The target is a bacterial transcriptional regulator of the MerR family.

Target sequence: MLINELSKRTGITSHTIRFYEKSGLIKGNRDDTVKSNNYFHYDEETVDKLELIRDAKAIGYTISEIAQLIEAWYSNTFSKDEKVAFLDEKLSSLDQKIKDLKEMKNLISQYKKDVLNDEC

Starting minibinder: GLEELLNVPDDMSDEEVRRLAKEGIEYVKEHGDEYFGGKSAEELKEILRRLTRIADRFERLWEETGDDEVENVVAGLLVVILAAMRYRYKKRQ

All structures and binding effects described here are computed predictions, not measurements.

On the binder's fourth helix, Glu71 contacts target His15, Phe19 and Lys22, while Tyr89 rests against target Phe78 and Glu82. How does predicted affinity change with Glu71→Lys and Tyr89→Trp? It falls sharply, and the binder cannot be placed reliably. Lysine may be repelled by target Lys22, though the bulkier tryptophan could share the blame.

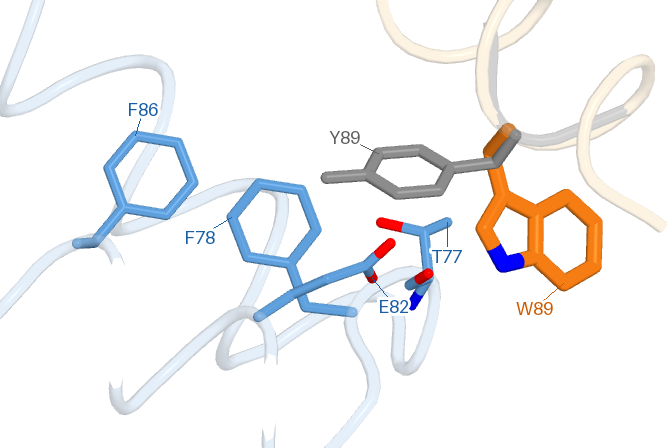
Tyr89→Trp, overlaid on the earlier pose near target Phe78 and Glu82, with the old side chain gray, the new one orange and target residues blue. Dashes in these pictures mark polar contacts in a single prediction; the text goes by what most predictions agree on, which may be fewer bonds.

Binder Glu71 hydrogen-bonds to target His15 and pairs with Lys22; binder Arg92 forms a salt bridge with target Glu82. What is the net effect of Glu71→Leu and Arg92→Leu? A large predicted loss in binding, with no dependable pose. Leucine can make none of these polar interactions, which probably explains it.

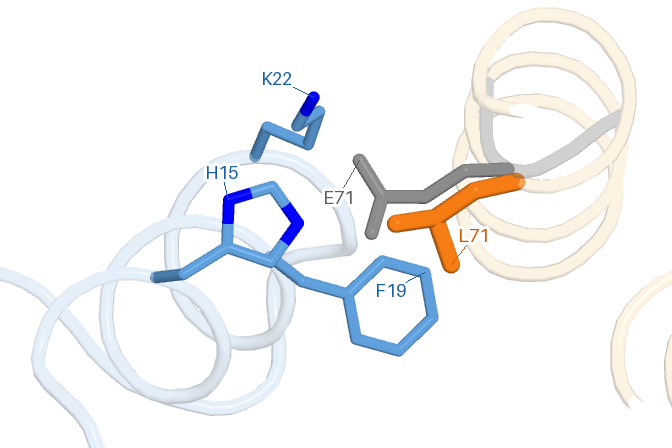
Glu71→Leu, overlaid on the earlier pose near target His15, Phe19 and Lys22.

Asp56, on the binder's third helix, hydrogen-bonds to target Thr62 and Ser64; binder Val79 touches target Ser23. Do Asp56→Arg and Val79→Ile enhance binding? No, predicted binding drops steeply and the pose becomes uncertain. Long, positive arginine seems a poor substitute for a short hydrogen-bond acceptor, although isoleucine's part is unknown.

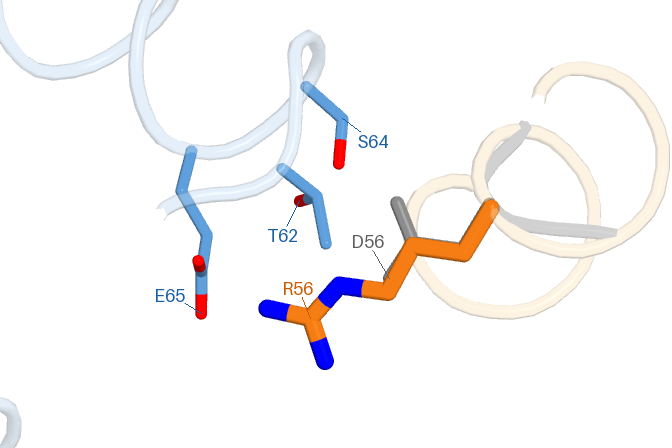
Asp56→Arg, overlaid on the earlier pose near target Thr62, Ser64 and Glu65.

How does predicted affinity respond to Asp56→Glu alone, at that same contact with target Thr62 and Ser64? It falls sharply. Glutamate keeps the bond to Thr62, loses Ser64 and approaches the like charge of target Glu65. Binder Glu59 also loses its salt bridge to target Lys57. With both longer residues faring badly, the site appears to need aspartate's short reach.

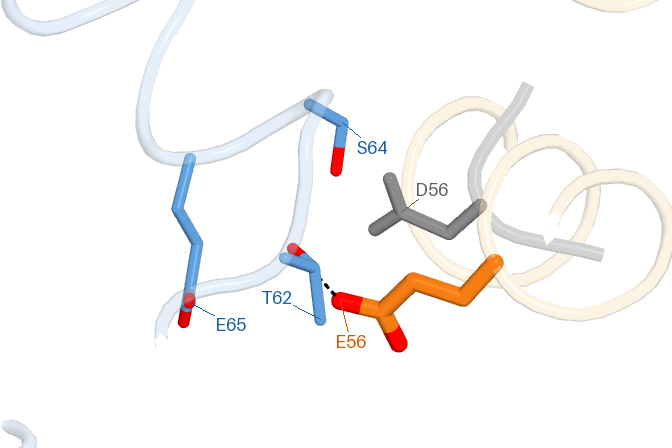
Asp56→Glu beside target Thr62, Ser64 and Glu65.

Binder Ala75 nestles against target Phe19, Lys22 and Ser23. What is the net effect of Ala75→Tyr? A large predicted loss, with no trustworthy placement of the binder. A space that suits a methyl group probably cannot hold an aromatic ring.

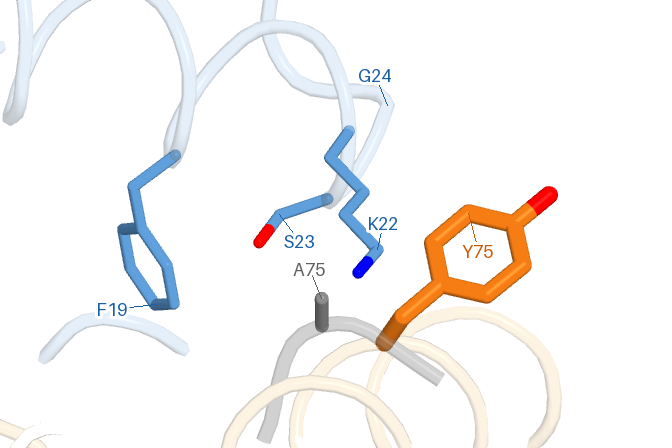
Ala75→Tyr beside target Phe19, Lys22 and Ser23.

Binder Trp62 leans on target Phe19, and binder Met85 lies among target Gln68, Glu71, Ala72 and Phe78. Does a design with Trp62→Leu and Met85→Glu bind better? No, it is predicted to bind far worse, and its pose is unresolved. Putting an acid in a partly nonpolar site beside target Glu71 is a plausible cause, though the replacements are not tested separately.

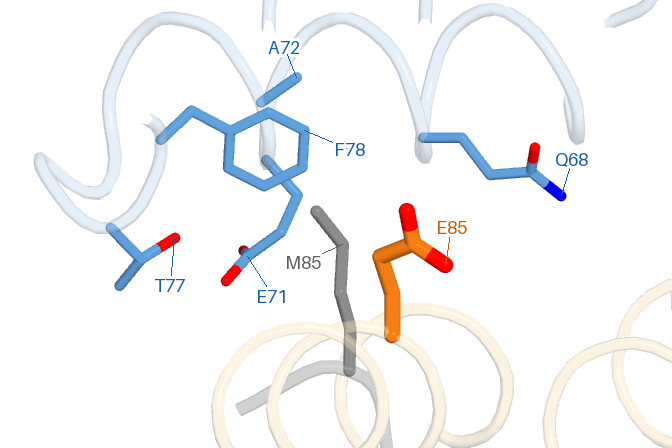
Met85→Glu beside target Gln68, Glu71, Ala72 and Phe78.

Binder Asn72 hydrogen-bonds to target Lys22, and binder Leu82 touches target Ala67 and Glu71. What happens to predicted affinity with Asn72→Asp and Leu82→Gln? It rises, and this design replaces the starting one as the baseline. Aspartate forms a salt bridge with Lys22, while glutamine stays against Ala67 and hydrogen-bonds to the backbone of target Ser23. Either polar gain could be responsible.

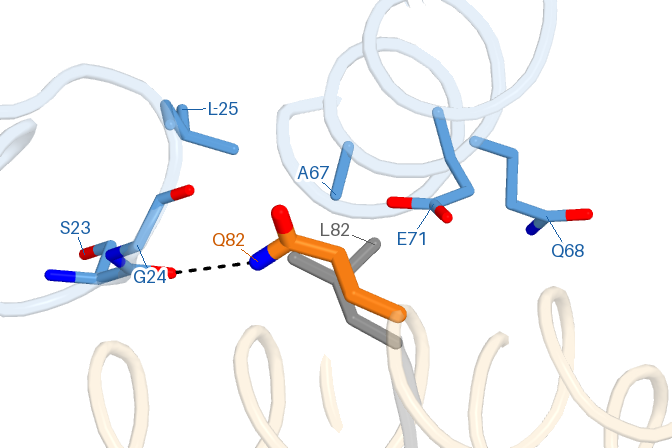
Leu82→Gln beside target Ser23, Ala67 and Glu71.

Near the binder's end, Arg92 pairs with target Glu82. What is the net effect of Arg92→Pro? Essentially none is predicted, so the baseline stays. Proline makes no lasting target contact, suggesting that this salt bridge is dispensable and that the earlier double-leucine design suffered mainly from losing binder Glu71.

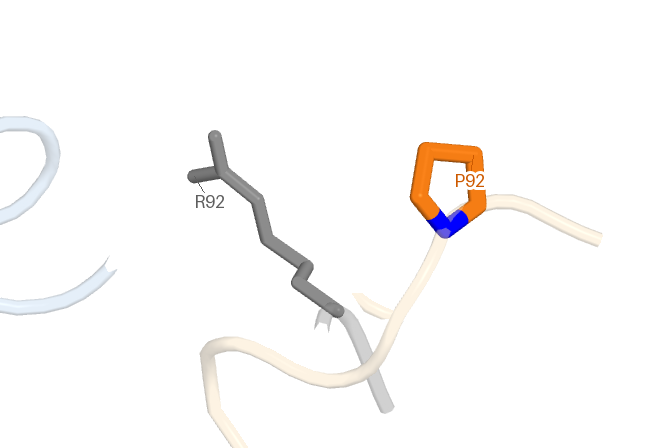
Arg92→Pro, with the old binder overlaid on the new pose and no target residue close enough to draw.

Binder Trp62 touches target Phe19; binder Gln82 contacts target Ser23 and Ala67. Do Trp62→Val and Gln82→Phe enhance binding? No, predicted binding is about the same, and neither is kept. Valine loses touch with the target, while phenylalanine trades the hydrogen bond for packing against target Gly24, Leu25, Ala67 and Glu71. The changes may offset each other, or both may matter little.

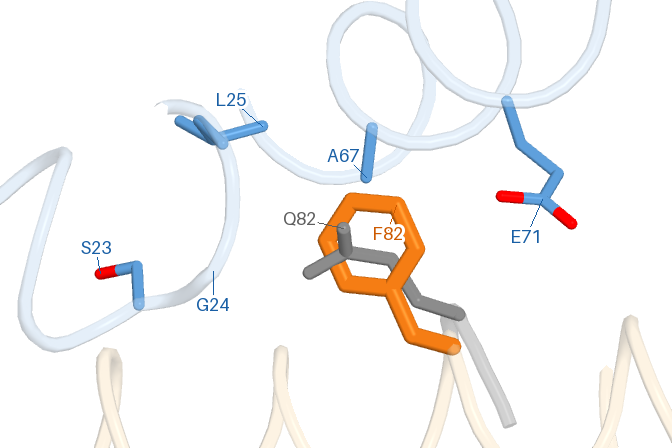
Gln82→Phe beside target Gly24, Leu25, Ala67 and Glu71.

Binder Glu59 pairs with target Lys57, lies against target Ile63 and hydrogen-bonds to its backbone. How does Glu59→Gln change predicted affinity? It holds steady, as does the baseline. Glutamine retains only the packing against Ile63, so the charge and hydrogen bond seem to add little.

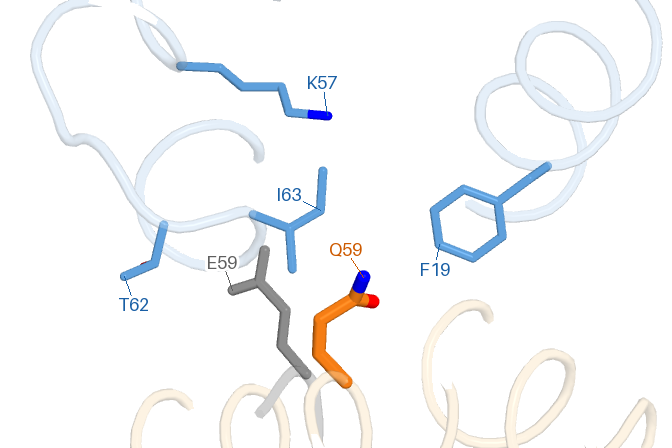
Glu59→Gln beside target Lys57 and Ile63.

Binder Leu78 sits among target Ser23, Ile63, Ser64 and Ala67, and binder Val79 also touches Ser23. What is the net effect of Leu78→Phe and Val79→Ala? A large predicted loss. Phenylalanine additionally reaches target Phe19 and Leu25, but alanine loses contact, and the hydrogen bonds from binder Glu71 to target His15 and binder Gln82 to target Ser23 disappear. The ring may wedge the helix out of position, though the smaller alanine could contribute.

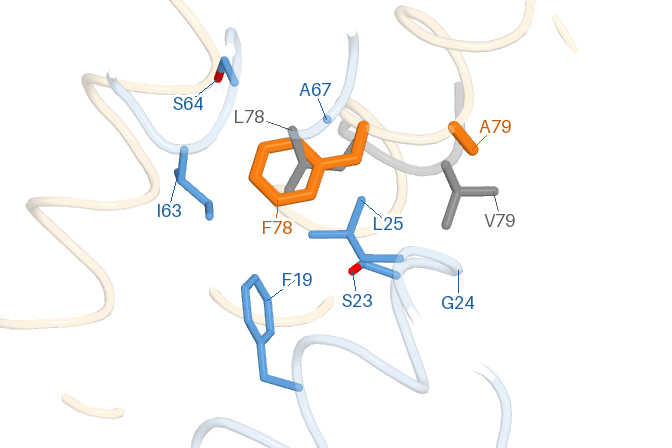
Leu78→Phe and Val79→Ala beside target Phe19, Ser23, Leu25 and Ile63.

Binder Tyr89 rests against target Phe78 and Glu82. Does Tyr89→His enhance binding? Yes, predicted binding improves, and histidine joins Asp72 and Gln82 in the baseline. It touches target Thr77 instead, and binder Gln82 gains contact with target Glu71. A smaller polar ring may suit this loop, though the contacts do not clearly explain the gain.

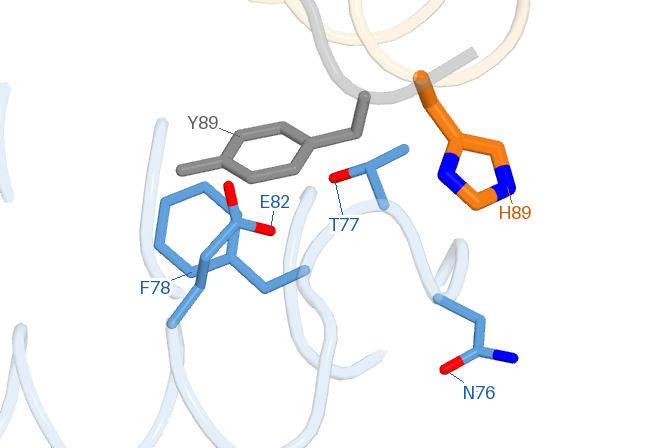
Tyr89→His beside target Thr77, Phe78 and Glu82.

Binder Asp72 and Arg86 form salt bridges with target Lys22 and Glu71, respectively. How does predicted affinity change with Asp72→Tyr and Arg86→Lys? It falls. Tyrosine finds no stable contact, and lysine touches target Glu71 without the salt bridge. Losing either charge pair could account for the decline.

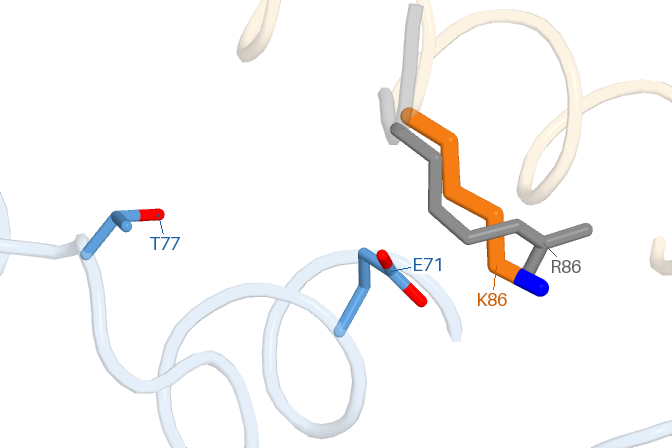
Arg86→Lys beside target Glu71 and Thr77.

Binder Ala55 just grazes target Ser64, and binder Glu59 contacts target Ile63. What is the net effect of Ala55→Phe and Glu59→Asp? A large predicted loss. Phenylalanine presses against Ile63 and Ser64, while the shorter aspartate loses contact. Binder Thr52 and Asp56 lose their hydrogen bonds to target Gln68 and Thr62, suggesting that the ring, the shortened acid or both unseat the third helix.

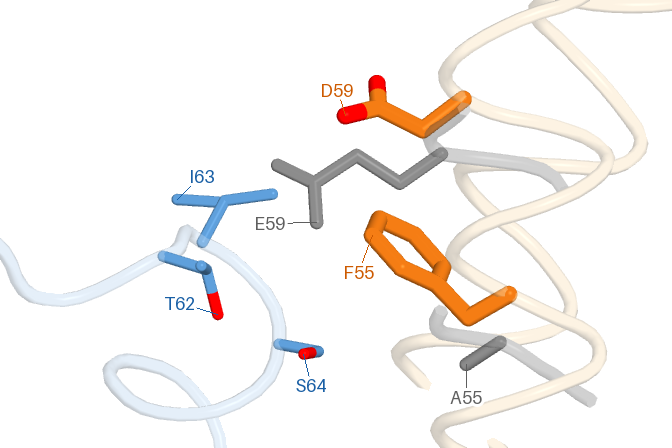
Ala55→Phe and Glu59→Asp beside target Thr62, Ile63 and Ser64.

Binder Glu71 hydrogen-bonds to target His15 and, like binder Val74, touches target Phe19. Do Glu71→Lys and Val74→Ala enhance binding? No, they greatly reduce predicted binding. Both still touch Phe19, but lysine lies against His15 without the hydrogen bond. Every design lacking binder Glu71 fares badly, which points to this acid, although it is never replaced alone.

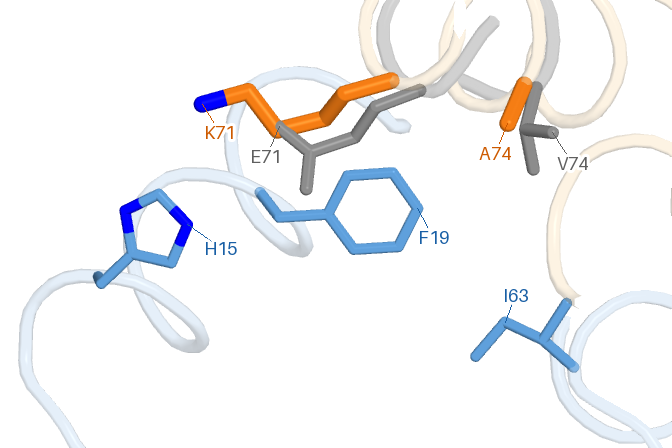
Glu71→Lys and Val74→Ala beside target His15 and Phe19.

Arg18, on the binder's second helix, has no regular target contact, whereas binder Val79 touches target Ser23. How does predicted affinity respond to Arg18→Met and Val79→Pro? It holds steady, and neither is kept. Methionine stays clear of the target and proline still touches Ser23. Binder Gln82 loses its bond to Ser23, but new packing elsewhere may compensate.

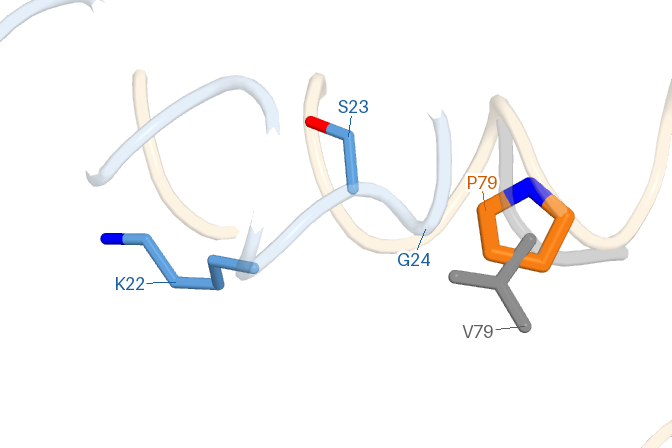
Val79→Pro beside target Lys22, Ser23 and Gly24.

The best design carries Asn72→Asp, Leu82→Gln and Tyr89→His. Its interface is modelled with confidence, and it is predicted to bind far better than the starting design.

Final sequence: GLEELLNVPDDMSDEEVRRLAKEGIEYVKEHGDEYFGGKSAEELKEILRRLTRIADRFERLWEETGDDEVEDVVAGLLVVIQAAMRYRHKKRQ

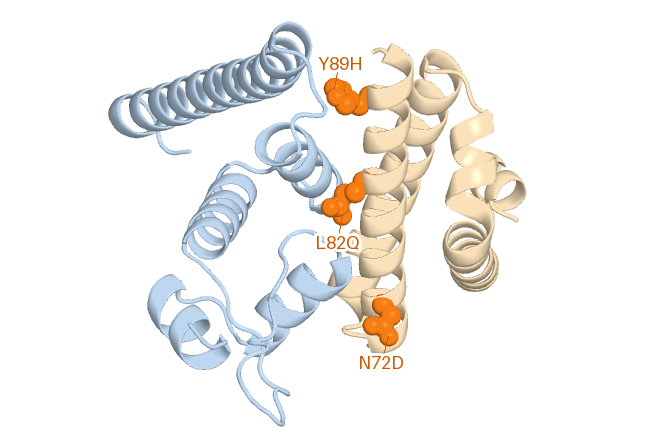
The final complex, with the target pale blue, the binder pale orange and side chains that differ from the start as orange spheres.

The predictions favor an interface carried by the binder's third and fourth helices. The clearest preferences are short Asp56 against target Thr62 and Ser64, small Ala75 against target Phe19, Lys22 and Ser23, and compact His89 beside target Thr77. Replacements made in pairs also support binder Glu71 and Asp72 facing target His15 and Lys22, Leu78 and Met85 as nonpolar packing, and Arg86 opposite target Glu71. Binder Gln82 offers a backbone hydrogen bond, though phenylalanine may also serve. Binder position 92 and the charge at 59 appear negotiable. The predictions argue against lengthening binder residue 56, removing the acid at 71, placing one at 85, or putting aromatic rings at 75 and probably at 55 and 78.